# Reshaping a nanobody's interface with a TNase-like protein

The target is a TNase-like domain-containing protein from Alphaproteobacteria, possibly just one domain of it. The site combines helical surfaces with neighbouring loops, and the binder is a 122-residue nanobody. All structures here are computed, and so is every verdict on whether a swap raises, lowers or preserves binding.

Target: MSLFTYRARLSETSKTHPIYDADTVRLVADLGFGLLSELGPCRLYGIDAPEMRGADRPAGIAARDFLRALIAPGQWFTIRTFRDEKGKYGRYLCEIILADGTNVNELLVESGHAVTREY

Starting nanobody: QVQLVESGGGVVQAGGSLRLSCAASGSTDSIKTMAWYRQAPGNVRRLVAAIVIKRNRKNYEDSVRGRFTISRDNAENTVSLQMNSLKPEDTAIYYCNVFSSSQSGGKPTDSWGQGTQVTVSS

Predicted complex (target, then binder):
């Protein structure tokens, strides 16, 4: 299902933090040849994090803060995308692989901050 | 369902070291992450360090990276925070935290200790 691999980092084009919750992040991809692409919000493939609204908000904040501590601004990492088109909510689907080999999507589940999403 | 007891706080001079310890009891088999948070006066509680049990994966807030070390003793369900090169800005109440979550889509549940004061004087 994954079709493409890119080097990427958190997007820094807005005053708001690019990590709003633990399953959506704003990314910039390096396409090579000096070309950077603002992907906008990207959905972390295969997982669900607690909602940032309503009764789940405390758990959502905890998950978000865990992810924010895991990925720093300016850090480059690898993403694997699933189709080069936005899904039905206007977001690309991706996995994030850190330099040490950590799959961020899997770590969020292993930490208890997210659950697996079945398709 | 998980009870947490912190120890090791105190007053120390800048540049000094402290080791915090937290013992977990109760339903400990379901713990996914053990962590330390801190809260300075007038501020919100913030994550300092976490260790994900399955992979023993340690994660640190940027301001403590290289100075603090989180570690876990499996035999005693104890998480520790070694704090070196302490600065006055590290002054806070430090809280032990554990996260437990069902893989079947249950909401995360967490447990907190009562907190232990760390004061770093210049």
């Amino acid at each position: 299902m994954s079709l493409f691999t890119y080097r990427a980092r958190l997007s820094e084009t807005s005053k708001t933090h690019p990590i709003y919750d633990a399953d959506t992040v704003r990314l910039v991809a390096d396409l090579g040849f000096g070309l950077l692409s603002e992907l906008g919000p990207c959905r972390l493939y295969g997982i669900d994090a607690p909602e940032m609204r309503g009764a789940d908000r405390p758990a959502g904040i905890a998950a978000r803060d865990f992810l924010r501590a895991l990925i720093a601004p300016g850090q480059w990492f690898t993403i694997r995308t699933f189709r080069d088109e936005k899904g039905k909510y206007g977001r690309y689907l991706c996995e994030i692989i850190l330099a040490d080999g950590t799959n961020v999507n899997e770590l969020l589940v292993e930490s208890g901050h997210a659950v697996t999403r079945e398709y | 369902q998980v009870q947490l007891v912190e120890s090791g706080g105190g007053v120390v001079q800048a540049g000094g070291s402290l080791r915090l310890s937290c013992a977990a009891s109760g339903s400990t088999d379901s713990i996914k992450t053990m962590a330390w948070y801190r809260q300075a006066p007038g501020n919100v509680r913030r994550l300092v360090a976490a260790i994900v049990i399955k992979r023993n994966r340690k994660n640190y807030e940027d301001s403590v990276r290289g100075r603090f070390t989180i570690s876990r003793d499996n035999a005693e369900n104890t998480v520790s925070l070694q704090m070196n090169s302490l600065k006055p800005e590290d002054t806070a109440i430090y809280y032990c935290n554990v996260f437990s979550s069902s893989q079947s889509g249950g909401k995360p549940t967490d447990s907190w200790g009562q907190g232990t004061q760390v004061t770093v004087s210049s």

Numbering is sequential along each chain, with no antibody scheme applied. Every swap is in the binder, and each variant is made from and compared with the baseline, the best design so far.

## CDR3 and the CDR2 edge

In the presence of S101K, predicted binding appears diminished. Ser101 in the binder's CDR3 has no stable contact, and lysine only grazes target Ala114 and Val115. Neither offers its charge a partner, which may explain the loss.

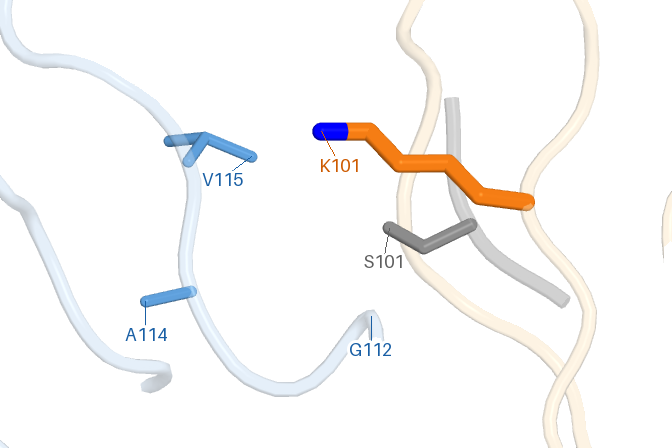
S101K near target Gly112, Ala114 and Val115, with the old side chain gray, the new one orange and target residues blue. In every panel, a dashed line is a polar contact in that particular model; some don't hold up in repeat predictions, and the text doesn't count them.

The variant with K54R, F99V and S101G is predicted to preserve affinity. In CDR2, Arg54 rests against target Glu110 as lysine does. In CDR3, Val99 trades phenylalanine's contacts with target Ala62 and His113 for Gly112, while Gly101 makes no lasting contact. The swaps may be individually neutral or may cancel out, and none is kept.

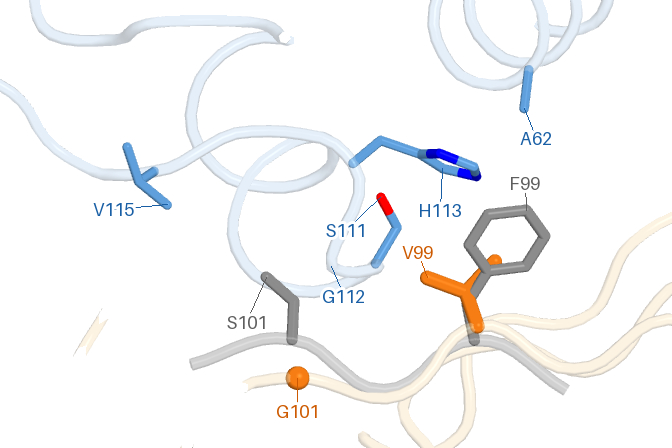
F99V and S101G with target Ala62, Ser111, Gly112, His113 and Val115.

N59Y is predicted to underperform the baseline by a wide margin. Asn59 in CDR2 lies against target Ala69 and Leu70, whereas the tyrosine variant cannot be placed reliably. The ring may be too large for this spot.

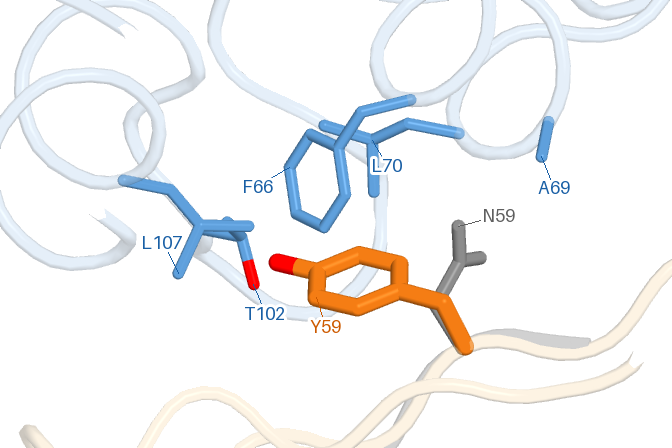
N59Y, overlaid on the earlier design's pose, with target Phe66, Ala69 and Leu70.

## The contacts around target Ser111 and Gly112

By the model's reckoning, T33Y makes a far weaker binder. Thr33 in CDR1 hydrogen-bonds to the backbone of target Ser111, and with tyrosine the complex has no trustworthy arrangement. A short hydroxyl side chain allows a close approach that an aromatic ring probably obstructs.

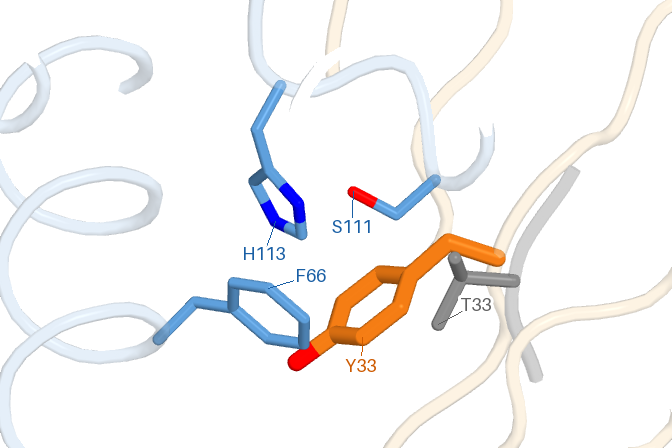
T33Y with target Phe66, Ser111 and His113.

Predicted binding after F99M is stronger. Met99 touches target Gly112 in place of Ala62 and His113, and the binder's Pro108 also reaches Gly112. The contacts alone hardly explain the gain, though a flexible, nonpolar chain may fit better than a rigid ring. This variant becomes the baseline.

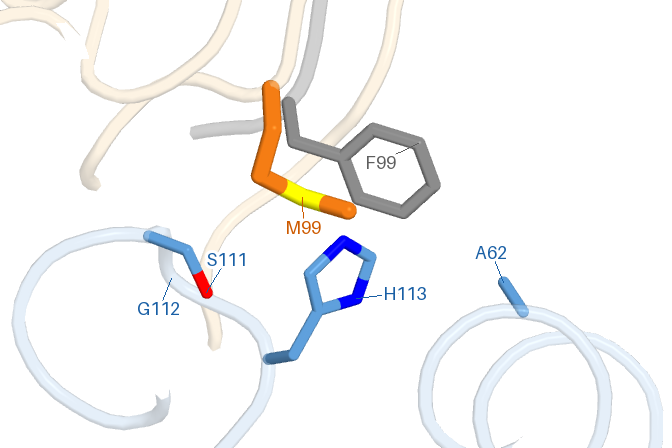
F99M with target Ala62, Ser111, Gly112 and His113.

With T33V, A50I and V52I, the binder is expected to hold the target far less tightly. In the baseline, Thr33 bonds to target Ser111, while CDR2's Ala50 and Val52 meet target Phe66, with Val52 also touching Leu107, Glu110 and Ser111. The variant's placement is uncertain. Removing a hydroxyl and enlarging two snug side chains could each contribute.

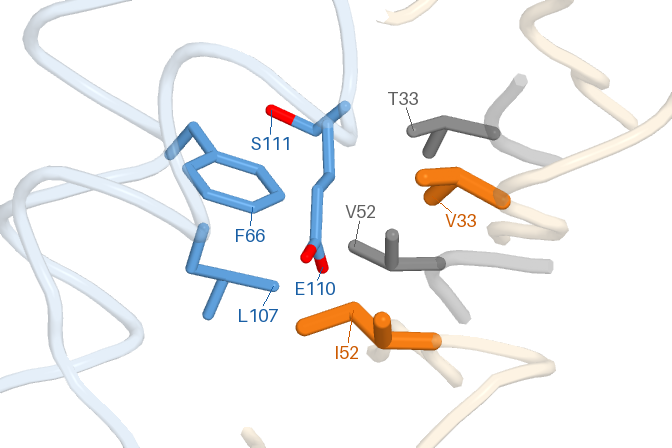
V52I and T33V with target Phe66, Leu107, Glu110 and Ser111.

In the presence of T33W, N59R and M99L, modelled binding appears sharply diminished. The swaps replace the binder's hydrogen-bonding Thr33, its lightly engaged Asn59 and the Met99 beside target Gly112, and no dependable complex emerges. Tryptophan is a suspect, given the T33Y result, but its effect is not isolated.

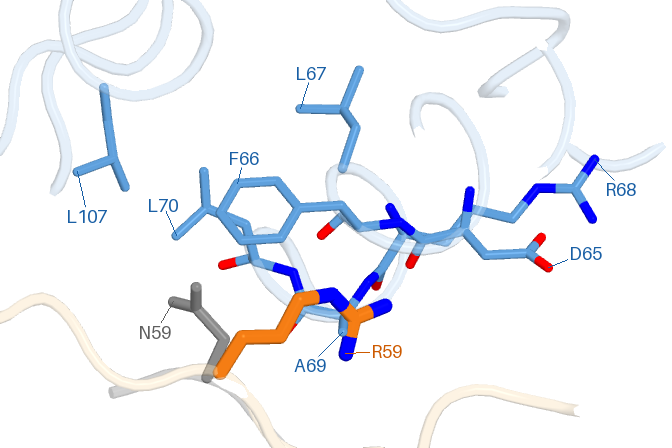
N59R, overlaid on the earlier design's pose, with target Phe66, Ala69, Leu70 and Leu107.

## The CDR3 flank and its neighbours

The variant with G106K and P108I is predicted to enhance affinity. In CDR3, Pro108 touches only target Gly112, but Ile108 spreads across Pro50, Gly112, His113, Ala114 and Val115. Lys106 brushes target Val115 and Glu118, where glycine has no stable contact. The binder's Met99 shifts to target Ala59 and Ala62, while salt bridges to target Glu106 and Asp56 disappear. Broader nonpolar contact plausibly outweighs those losses, though the credit belongs to the pair. Both swaps join the baseline.

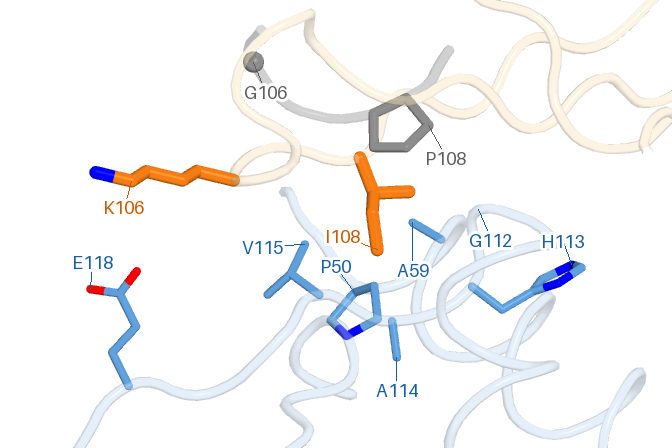
P108I and G106K with target Pro50, Gly112, His113, Ala114, Val115 and Glu118.

Against this baseline, T33Y with R55K is predicted to fare far worse. The binder's Thr33 bonds to target Ser111 and touches His113, and Arg55 in CDR2 forms a salt bridge with target Glu110. The variant has no reliable placement. Lysine keeps the charge, so tyrosine, already harmful alone, is the likelier cause.

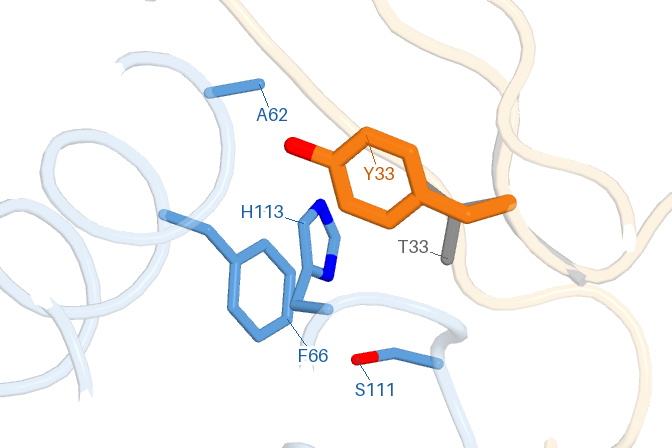
T33Y, overlaid on the earlier design's pose, with target Ala62, Phe66, Ser111 and His113.

The model rates K107L with D110Y a far weaker binder. In CDR3, Leu107 loses lysine's faint contact with target Val115. The binder's Asp110 lies against target Pro58 and Ala59, whereas Tyr110 bonds to the Ala59 backbone and covers Ala59 and Ala62. The binder's Met99 loses both alanines, so the ring may be displacing a more useful contact.

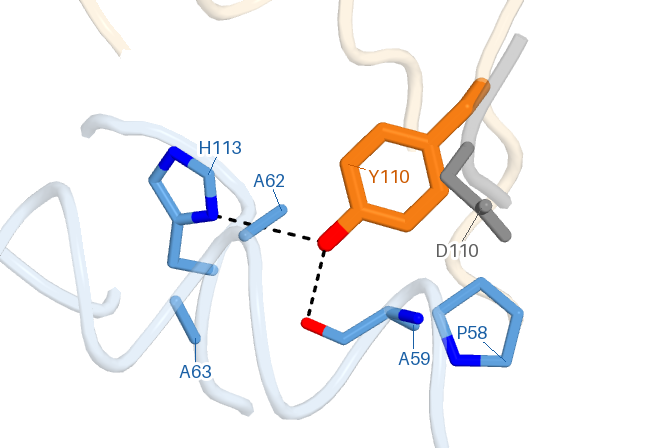
D110Y with target Pro58, Ala59, Ala62 and His113.

## CDR1 and the patch around target Leu70

Computed binding after K32S and R57W is much weaker. In CDR1, Ser32 keeps lysine's contact with target Ser111 but loses Gly112. In CDR2, Arg57 forms a salt bridge with target Asp100, hydrogen-bonds to Thr102 and touches Leu107, while Trp57 meets only Leu70. Either loss could matter.

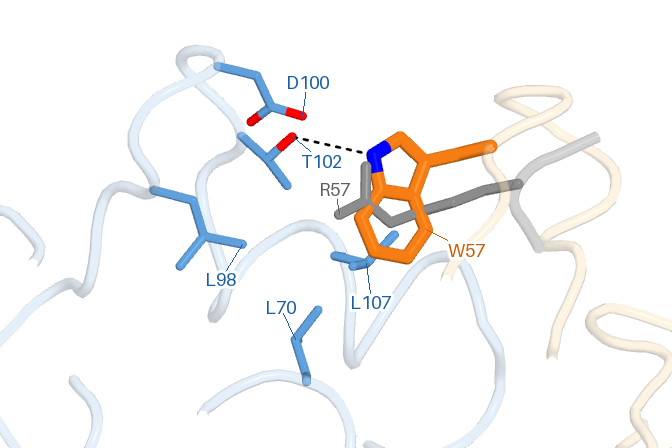
R57W with target Leu70, Asp100, Thr102 and Leu107.

With T33S, R57Y and Q103P, the binder is predicted to grip the target more tightly. Ser33 preserves the bond to target Ser111. Tyr57 also gives up arginine's salt bridge and hydrogen bond, but spans target Leu70, Thr102 and Leu107, a largely nonpolar patch suited to a ring. The binder's Asn59 gains contact with target Phe66 and Ala69, including a bond to the Phe66 backbone. CDR3 position 103 has no stable contact before or after. No swap is isolated, and all three enter the baseline.

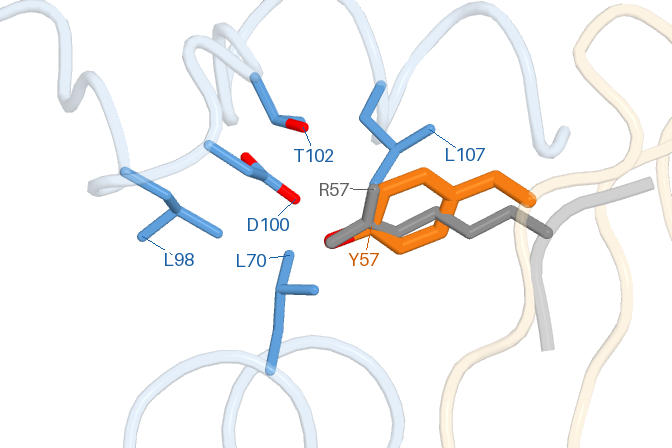
R57Y with target Leu70, Asp100, Thr102 and Leu107.

## Along the target's Ala59 to Leu70 helix

In the presence of M99Q, predicted binding appears greatly diminished. The binder's Met99 now spans target Ala59, Ala62, Gly112 and His113, but glutamine retains only Gly112 and His113. The side chains are similar in length, suggesting that a polar amide is a poor match for the alanines' methyl groups.

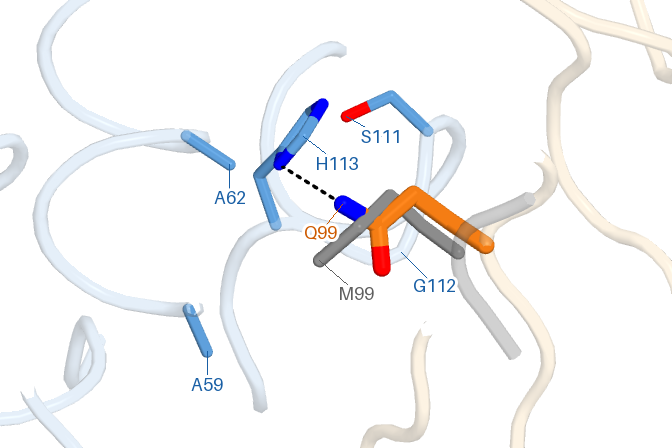
M99Q with target Ala59, Ala62, Gly112 and His113.

N59L is predicted to leave affinity about unchanged. The binder's Leu59 touches target Phe66, Ala69 and Leu70 as asparagine does, but lacks its hydrogen bond to the Phe66 backbone. Nonpolar contact may compensate, and size seems to matter more here than polarity. The baseline keeps asparagine.

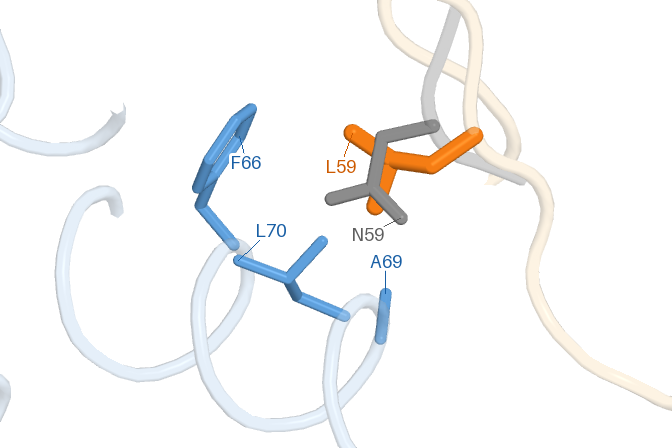
N59L with target Phe66, Ala69 and Leu70.

R55V with M99R is predicted to fall short of the baseline. The binder's Arg55 forms salt bridges with target Glu106 and Glu110, whereas valine merely skims Leu107. Arg99 hydrogen-bonds to target His113 but loses Ala59 and Ala62, and the binder's framework Tyr37 also loses Ala62. Both the missing charge pairs and the uncovered alanines could contribute.

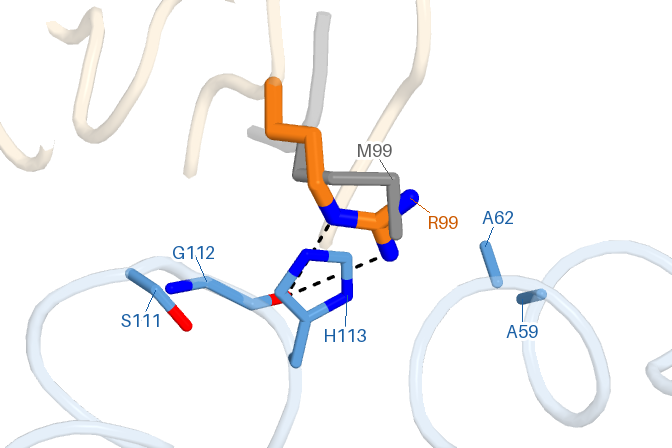
M99R with target Ala59, Ala62, Gly112 and His113.

## The CDR1 and CDR3 loops

By the model's reckoning, K32T makes a weaker binder. The binder's Lys32 lies against target Ser111 and Gly112. Threonine hydrogen-bonds to both backbones but makes close nonpolar contact only with Ser111, and the binder's Met99 loses target Ala62. The new bonds apparently fail to replace what the longer chain provides.

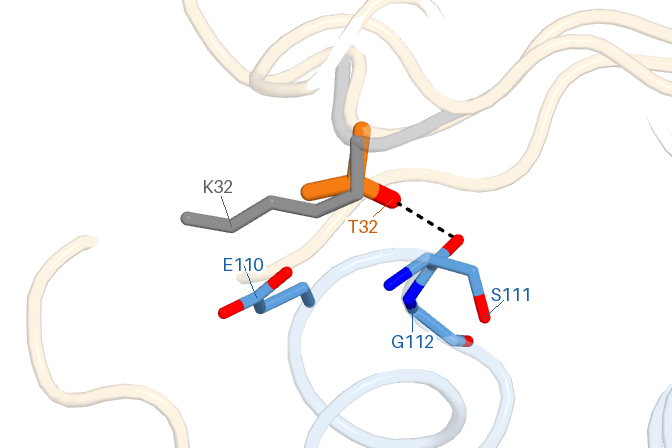
K32T with target Glu110, Ser111 and Gly112.

Predicted binding after S33K is far weaker. The binder's Lys33 still touches target Ser111, but exchanges serine's backbone bond there for a hydrogen bond to His113. The binder's Lys32 loses target Ser111, and its Tyr37 loses target Ala62, suggesting that the long side chain unsettles its surroundings.

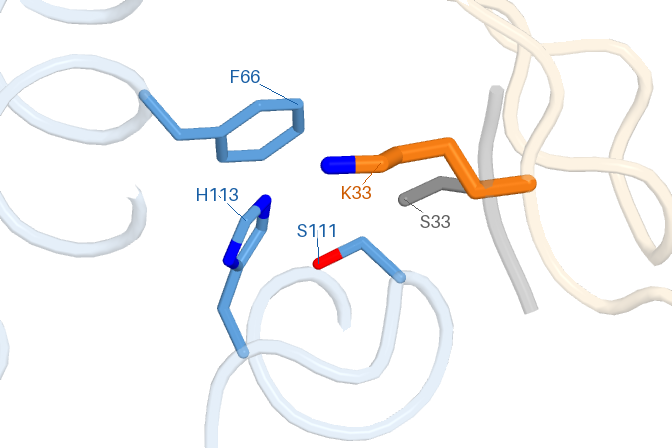
S33K with target Phe66, Ser111 and His113.

With G105D, the binder is expected to hold the target about as tightly. Gly105 in CDR3 grazes target Val115, and aspartate has no stable contact. The binder's Lys106 gains target Val115 and Thr116, while its Met99 and Ile108 lose target Ala62 and Gly112, respectively. These shifts may offset each other, and the swap is not kept.

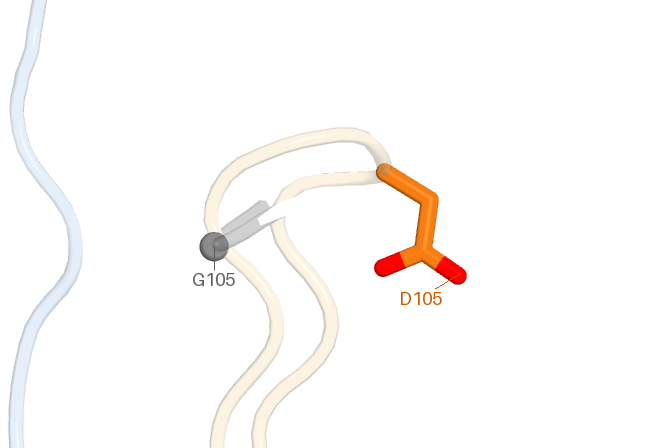
G105D, with the earlier binder overlaid on the new pose and no target residue close enough to draw.

## The resulting interface

The best design carries T33S, R57Y, F99M, Q103P, G106K and P108I. It is predicted to bind far better than the starting nanobody, with a confidently modelled interface.

Final nanobody: QVQLVESGGGVVQAGGSLRLSCAASGSTDSIKSMAWYRQAPGNVRRLVAAIVIKRNYKNYEDSVRGRFTISRDNAENTVSLQMNSLKPEDTAIYYCNVMSSSPSGKKITDSWGQGTQVTVSS

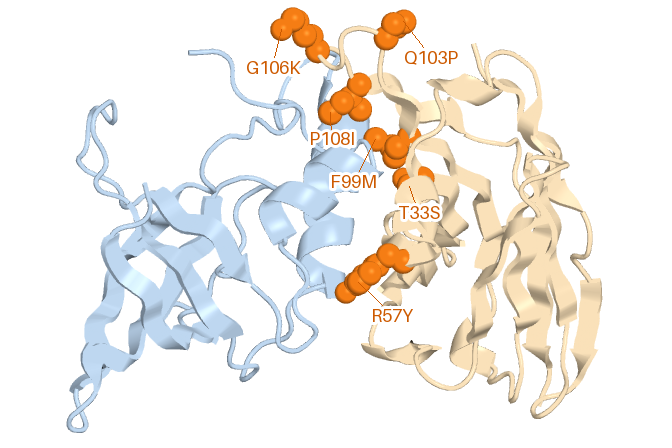
The whole final complex, with the target pale blue, the binder pale orange and side chains that differ from the start as orange spheres.

## What this target wants

The predictions favor a small hydroxyl side chain, serine or threonine, at binder position 33, bonded to the backbone of target Ser111. Beside it, they prefer lysine to threonine at 32.

In CDR3, they favor flexible, nonpolar methionine at 99, covering target Ala59, Ala62, Gly112 and His113. Isoleucine at 108 lies across target Pro50 and the Gly112 to Val115 loop, and lysine at 106 pairs with target Glu118, though these two are only tested together.

In CDR2, the favored design keeps compact Ala50 and Val52 against target Phe66, and Arg55 paired with target Glu106 and Glu110. Tyrosine at binder position 57, introduced with other swaps, covers target Leu70, Thr102 and Leu107. Position 59 accepts a medium-sized asparagine or leucine.

The predictions argue against bulky or long side chains at binder position 33, tyrosine at 59, glutamine at 99 and lysine at 101. With less certainty, since these come in combinations, they also disfavor arginine at 99, tryptophan at 57 and tyrosine at 110. A new hydrogen bond tends not to pay here when it comes at the cost of the surrounding fit.